# A minibinder against a GIY-YIG nuclease family protein

A glutamate flanked by arginines on one helix is the landmark of this site on a GIY-YIG nuclease family protein. Nearby lie a proline-rich loop and a patch where methionine and leucine sit beside more arginines. All structures and effects reported here come from computational prediction, not measurement.

Target sequence: MTAPAIVRPIPAPVPEGQDAQLRERLAGPAPGPMGERLVLLHFRGRRTGRDLEVIAGLHRLGDGLFIATGSRWRHNFAGGAHAAMTWRGRRRPVELRLVDSFDRTVAGYTHLINEYGRAGAERRLGITINVDRAPTDEEVRDAVRRCGLSLVEVRLEEESV

Starting binder, 85 residues: GNWIEVDIKKELFPRFLKYLEEVAEDGKLRLDIFPGKDYVKVIFSATPETEDPNFTLVQAYAVLYNNLKQRVKNPEDVKIKYKKQ

Backbone model:
């Protein structure tokens, strides 16, 4: 039985206390280099109305900023929603908008996989690449379709004075 | 410091060496290899070039745990442990 070239794995068990330590560091004034590529997203769940905080990876695609995710909370940003993002130790207002174009999503993931390489993509995108080569266009399309790999566009909102 | 231990059944180790080196390179981690009788022990540890060493090690651990386990038929052929000092 041959596994698909790209899968979204079940999360590995993390060391005790890792999430709390990471949240504390990202929320602090000097998160170090990881604060460039990891953020806290602060938003209200549409279904529950409760305030949520999630750790997410931040990625550059062209001049744009994007979150890569396959998690169910991404649906809160269908059609766009206001939120906040703690990035580089600073909490800022943002609009988060789920990319609804299949082709844009595939192109984004293909670009990021090629940029990061296999190990980097596995680490930063939360995927497993089962081939010892760059995945083909169809393999990325299959993963986006099957695993719900998604992009959420981040737009920094202007500060009010 | 903290480290990752990977034990790989000896006959399978050559199959995974390139991948282990890729993970180490991505994280700027040190890779040490200790062949045993039935298993090869591989140690990943931070170097002075490793950004955010403990965080990088946890991420590498998760990557190794997920990806090596999926690439063997018998789960006991690969064991991955995260160690704290």
């Amino acid at each position: 039985m041959t596994a698909p070239a790209i899968v979204r794995p079940i999360p590995a068990p993390v060391p005790e206390g890792q999430d709390a330590q990471l949240r504390e560091r990202l929320a602090g004034p000097a998160p170090g280099p990881m604060g460039e590529r990891l953020v806290l997203l602060h938003f209200r769940g549409r279904r529950t109305g409760r305030d949520l905080e999630v750790i997410a990876g931040l990625h550059r695609l062209g001049d744009g900023l994007f979150i890569a995710t396959g998690s169910r909370w991404r649906h809160n940003f269908a059609g766009g929603a206001h939120a906040a993002m703690t990035w580089r130790g600073r909490r800022r207002p943002v609009e988060l908008r789920l990319v609804d174009s299949f082709d844009r999503t595939v192109a984004g993931y293909t670009h990021l996989i090629n940029e990061y390489g296999r190990a980097g993509a596995e680490r930063r995108l939360g995927i497993t690449i089962n081939v010892d080569r760059a995945p083909t266009d169809e393999e990325v399309r299959d993963a986006v379709r099957r695993c719900g790999l998604s992009l959420v566009e981040v737009r920094l909102e202007e500060e009010s004075v | 410091g903290n480290w990752i231990e990977v034990d790989i059944k000896k006959e399978l180790f050559p199959r995974f060496l390139k991948y282990l080196e890729e993970v180490a390179e991505d994280g700027k981690l040190r890779l040490d290899i200790f062949p045993g009788k039935d298993y090869v022990k591989v140690i990943f540890s931070a170097t002075p070039e490793t950004e955010d060493p403990n965080f990088t090690l946890v991420q590498a651990y998760a990557v190794l745990y997920n990806n090596l386990k999926q690439r063997v038929k018998n789960p006991e052929d690969v064991k991955i442990k995260y160690k704290k000092q």

The binder's second helix runs across the site, from F55 on the target's L22, M34 and L38 to N67 at the target's E122. Its first helix and the acidic loop residues E51 and D52 add salt bridges. Each step mutates the best design so far and is compared with it.

## The acidic loop and the end of the second helix

Step 1 introduces D52G/N67D, and the modelled interaction gets weaker. The binder's D52 forms a salt bridge with the target's R25, packs against M34 and hydrogen-bonds to its backbone, whereas glycine only grazes M34. At position 67, aspartate gives up hydrogen bonds to the target's E122 and T128 and brings a negative charge close to E122. Either change could account for the loss, and the starting design stays.

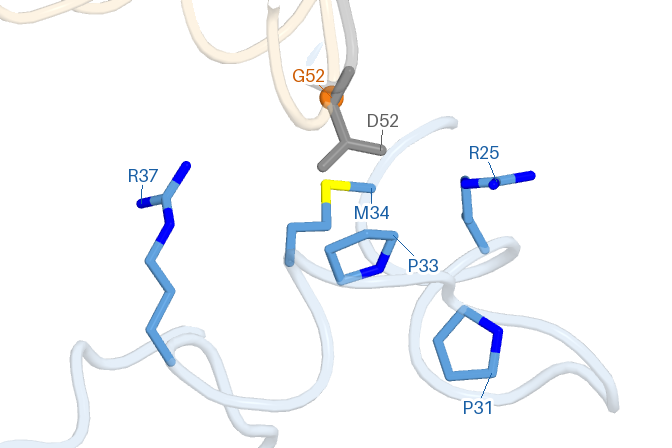
D52G beside the target's R25, M34 and R37, with the old side chain in gray, the new one in orange and target residues in blue. Only one of the repeated predictions is pictured each time, with dashes for its possible hydrogen bonds; the text follows the consensus of the predictions, so the two can differ.

In step 2, K18E/Q70K is predicted to bind worse. The binder's K18 pairs with the target's D132, and reversing its charge leaves it without a steady contact. Position 70 only brushes the target around V7 and T128, as either glutamine or lysine. The lost salt bridge is the more visible cause, but the mutations are not separated. Neither is kept.

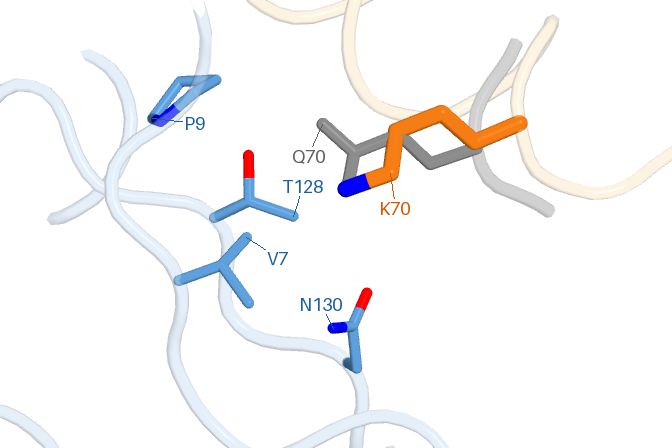
Q70K with the target's V7, P9, T128 and N130.

Step 3 makes N67K, and the predicted effect is positive. Asparagine hydrogen-bonds to the target's E122 and T128. Lysine still rests against T128, but forms a salt bridge with E122 and reaches the backbone of I129 with a hydrogen bond. A long, positive side chain seems to suit this spot, despite the like charge of the target's R118 nearby. The binder's K18 loses its salt bridge to D132 here, so a gain is possible without that pair. N67K is carried forward.

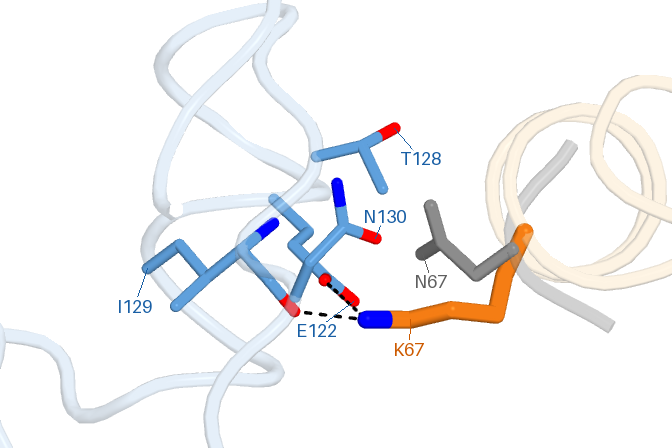
N67K with the target's E122, T128, I129 and N130.

With D52E in step 4, the design is expected to be a weaker binder. Glutamate preserves the salt bridge to the target's R25 but loses both the packing on M34 and the hydrogen bond to its backbone. The extra methylene probably makes it harder to serve both partners at once. D52 stays.

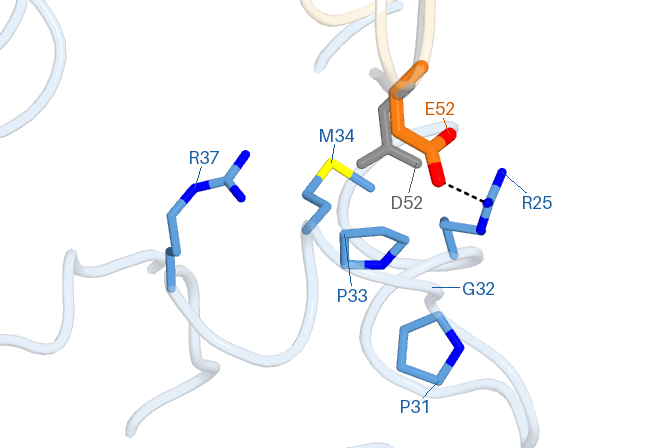
D52E with the target's R25, P33, M34 and R37.

## The first strand and the proline-rich loop

D7L, in step 5, leaves predicted binding about the same. This position on the binder's first strand has no steady contact with the target as either aspartate or leucine, so the new hydrophobic side chain has no partner there. It is not retained.

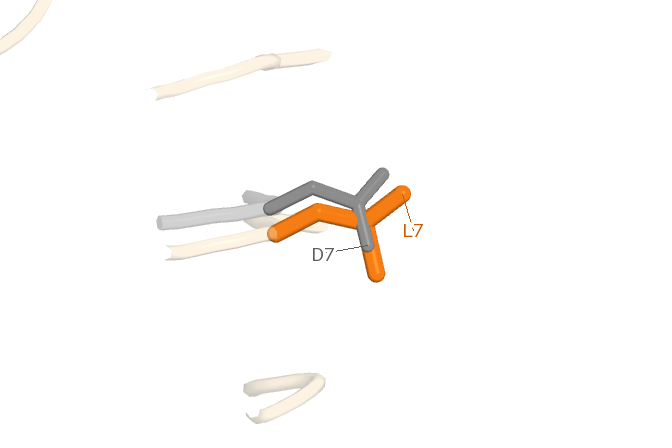
D7L, with no target residue close enough to be drawn.

Step 6 tests N66G/Y82G, and the modelled interaction gets much weaker. The binder's N66 lies against the target's P9, and its Y82 against P15. Glycine makes only glancing contact at 66 and nothing steady at 82. The binder's Y61 also leaves P15, and new contacts from Y61 and Y65 along the target's loop do not compensate. Uncovering the proline rings is a plausible cost, and glycine may also loosen the binder's helix and strand. Both mutations are dropped.

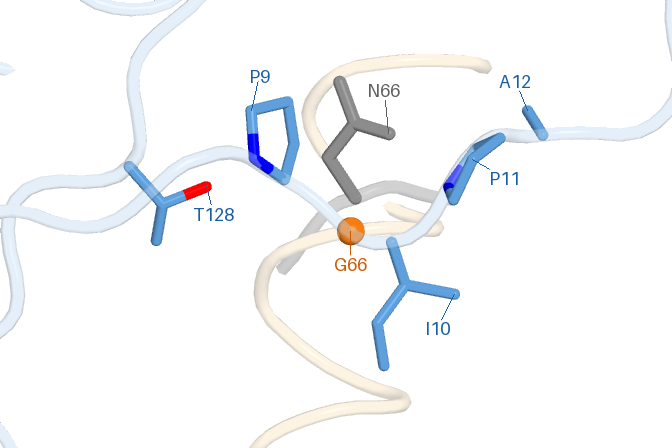
N66G with the target's P9, I10, P11, A12 and T128.

## The first helix and the methionine patch

For E22K/V23F in step 7, the predicted effect is strongly negative. The binder's E22 forms a salt bridge with the target's R118, while lysine loses it and only skims D132. V23 lightly touches the target's A119, and phenylalanine finds no steady contact. The binder's Y19 also loses its hold on the target's E122. Charge reversal beside an arginine and added bulk could both unsettle this helix, and the pair is discarded.

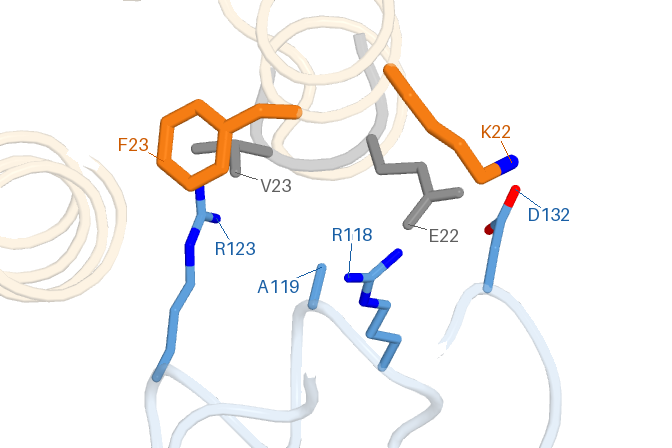
E22K/V23F with the target's R118, A119, R123 and D132.

Step 8, F55Y, has an essentially neutral predicted effect. The binder's phenylalanine sits on the target's L22 and M34, and tyrosine keeps these contacts while also reaching L38. The patch appears to accept either aromatic ring, with no evident reward for the hydroxyl. F55 remains.

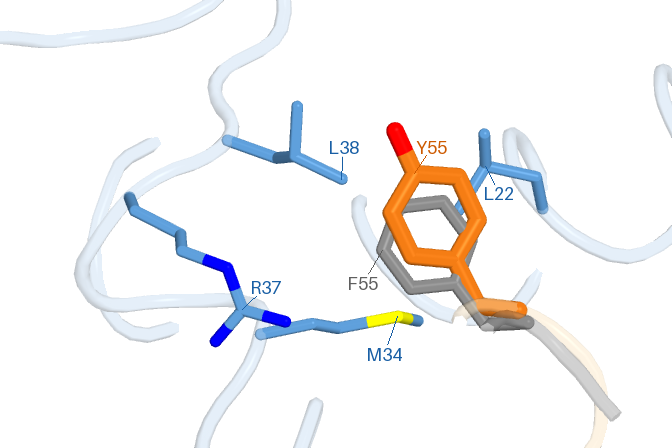
F55Y with the target's L22, M34, R37 and L38.

After E21Q in step 9, the modelled interaction is about as strong as before. Although it neighbours E22 on the binder's first helix, position 21 makes no steady target contact with or without its charge. The best design so far is unchanged.

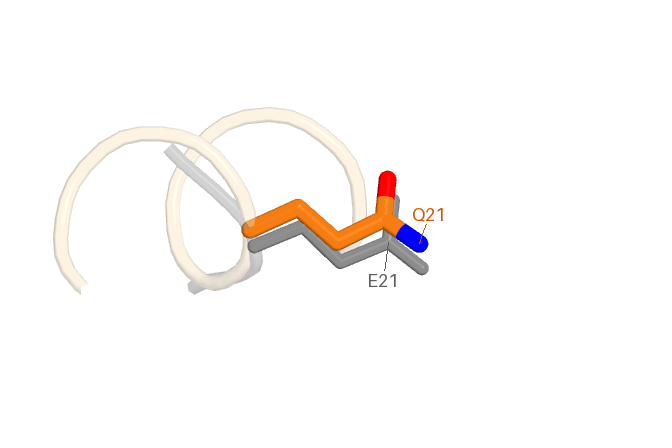
E21Q, with no target residue near enough to show.

Step 10 combines F55Y/Q70I and is predicted to bind about equally well. Tyrosine again covers the target's L22, M34 and L38. Isoleucine comes within light reach of the target's V7, I10, T128 and N130, where glutamine has no steady contact, but does not pack firmly. Other contacts come and go with no net benefit, and neither mutation is adopted.

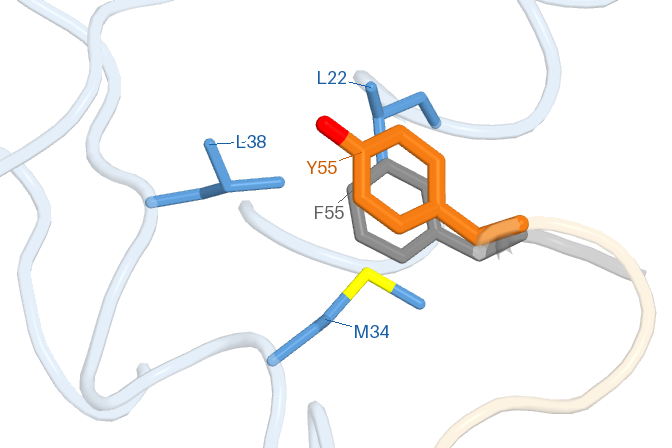
F55Y, from the F55Y/Q70I variant, with the target's L22, M34 and L38.

## Along the second helix and the loop before it

Y61V/N66D, in step 11, is expected to be a much weaker binder. The binder's Y61 rests on the target's P15, while the shorter valine has no steady contact. Aspartate at 66 still packs against the target's P9, so its contacts explain little, although it adds a charge beside a largely nonpolar loop. Lost reach at 61 may contribute, but the cause is not isolated. The pair is set aside.

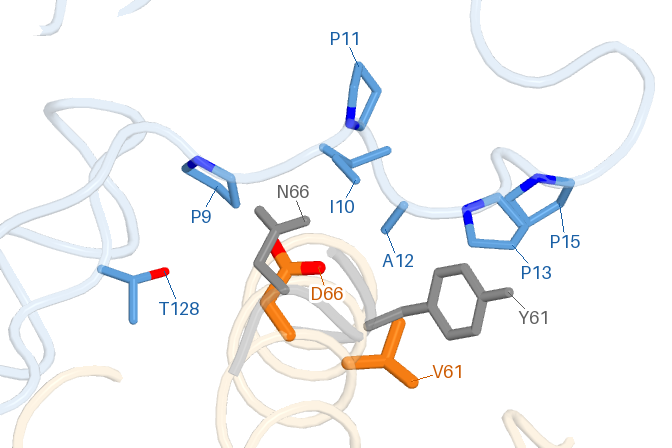
Y61V/N66D with the target's P9, I10, A12, P13 and P15.

Step 12 makes D52N, and the predicted effect is large and negative. Asparagine is close to aspartate in size and still packs on the target's M34, but it loses the salt bridge to R25 and the hydrogen bond to the M34 backbone. Glutamate, which keeps the salt bridge, costs less on the same background. This suggests that charge matters greatly here, with fit against M34 adding to it. D52 is again retained.

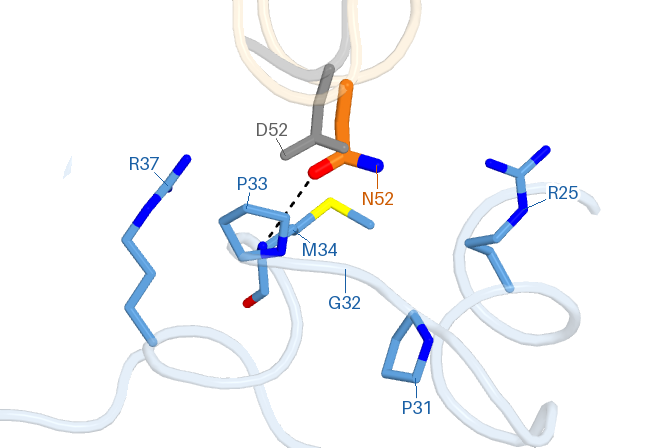
D52N with the target's R25, P33, M34 and R37.

With D52E/V63L in step 13, the modelled interaction gets stronger. The binder's V63 packs on the target's E122 and R123, and leucine extends that contact to A119. E52 keeps the R25 salt bridge and this time packs on M34, though still without the backbone hydrogen bond. The binder's V58 also gains contact with the target's V14 and P15. Since D52E alone is unfavourable on this background, the gain points to V63L, by itself or in concert with E52. Leucine probably fills the space along the target's helix more fully. Both mutations are carried forward.

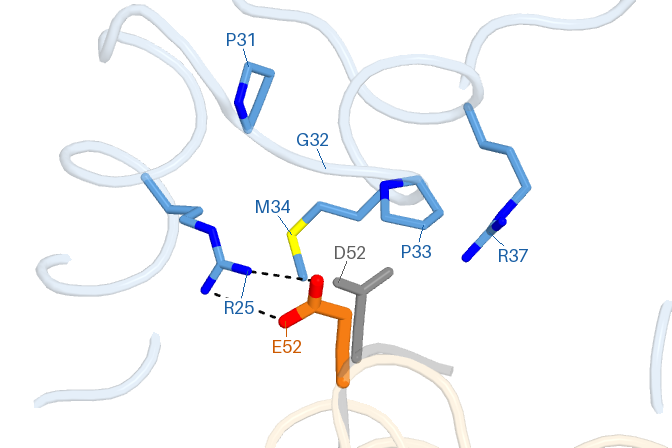
D52E, from the D52E/V63L variant, with the target's R25, P33, M34 and R37.

Step 14 adds Y61L/R71A and is predicted to bind better. In the best design so far, Y61 lies on the target's P13, and leucine packs on V14 instead. R71 by now only brushes the target's N130, so alanine sacrifices little, and the binder's K18 gains a hydrogen bond to the D132 backbone. Leucine may reach the nonpolar loop where valine could not, and removing arginine may ease the crowding of positive charge near the binder's K67. Neither can be credited alone, and both are kept.

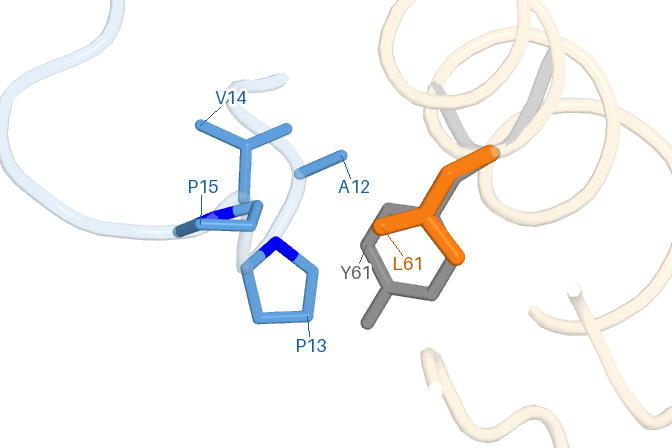
Y61L with the target's A12, P13, V14 and P15.

For K18T/Y65A in step 15, the predicted effect is negative. Threonine loses the hydrogen bond to the target's D132 backbone and only grazes R118. The binder's Y65 spreads across the target's I10, A12 and P13, while alanine makes no steady contact. The binder's V58 and L61 also lose the target's V14, suggesting that the tyrosine helps hold this loop against the helix, although K18T may share the blame. Both are rejected.

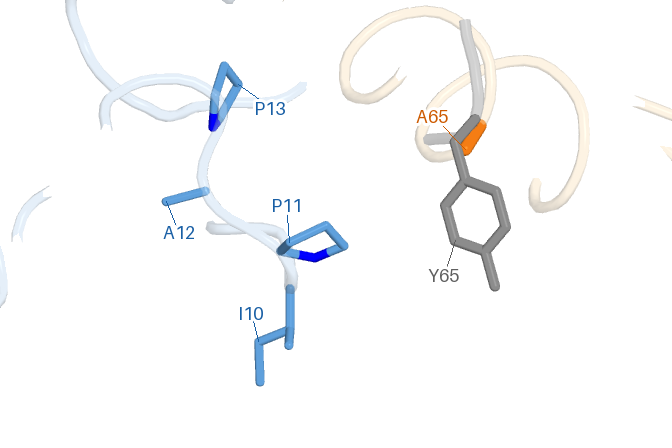
Y65A with the target's I10, P11, A12 and P13.

Step 16 brings V23N/E52I, which is predicted to bind far worse. The variant has no reliable modelled position on the target, so its contacts cannot be read. Beforehand, V23 lightly touches the target's A119, and E52 pairs with R25 and packs on M34. Isoleucine cannot form that salt bridge, consistent with the other uncharged replacements at 52, but V23N may also disturb the binder's first helix. The pair is not kept.

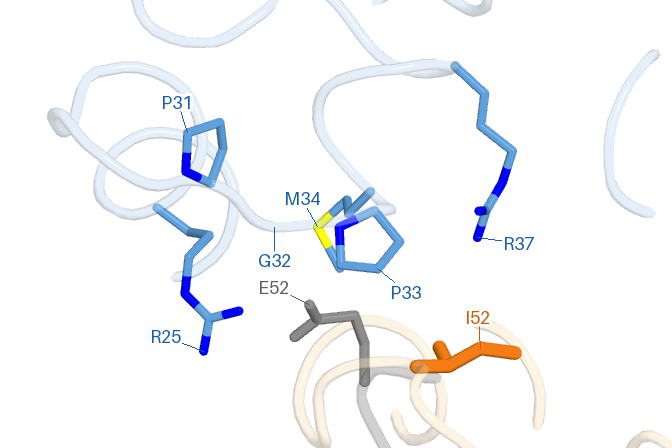
E52I laid onto the earlier design's pose, with the target's R25, P33, M34 and R37.

## The whole interface

The best design overall comes from step 14 and carries D52E/Y61L/V63L/N67K/R71A. It is expected to be a much stronger binder than the start, and its interface is predicted with confidence.

Final sequence: GNWIEVDIKKELFPRFLKYLEEVAEDGKLRLDIFPGKDYVKVIFSATPETEEPNFTLVQALALLYNKLKQAVKNPEDVKIKYKKQ

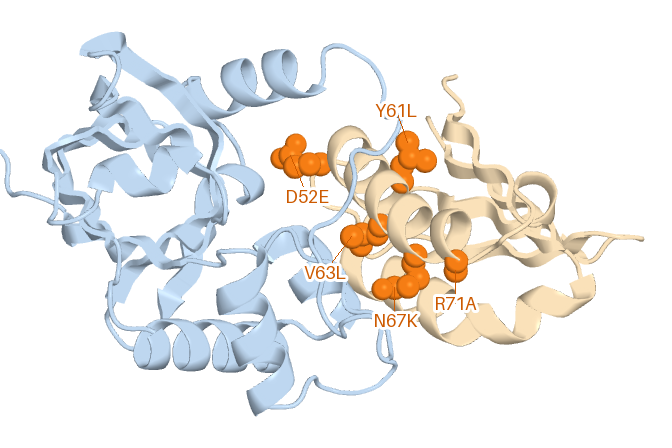
The final complex, with the target in pale blue, the binder in pale orange and side chains that differ from the start as orange spheres.

The predictions favor complementary charges around a well-packed second helix. The clearest evidence from single mutations supports lysine at binder position 67, facing the target's E122, and an acid at 52, facing R25. Aspartate does better at 52 when compared directly, while glutamate works alongside L63. The binder's E22, D26 and E51 meet the target's R118, R123 and R37, though none is tested alone.

For packing, the predictions favor an aromatic ring at binder position 55 over the target's L22 and M34, and leucine at 63 against A119, E122 and R123. The target's proline-rich loop is best covered by the binder's V58, L61, Y65, N66 and Y82, with the evidence coming from combined mutations and modelled contacts. The changes to avoid are removing the charge at 52 and, less certainly, placing an acid at 67, reversing the charge at 18 or 22, or trimming the side chains that cover the proline-rich loop.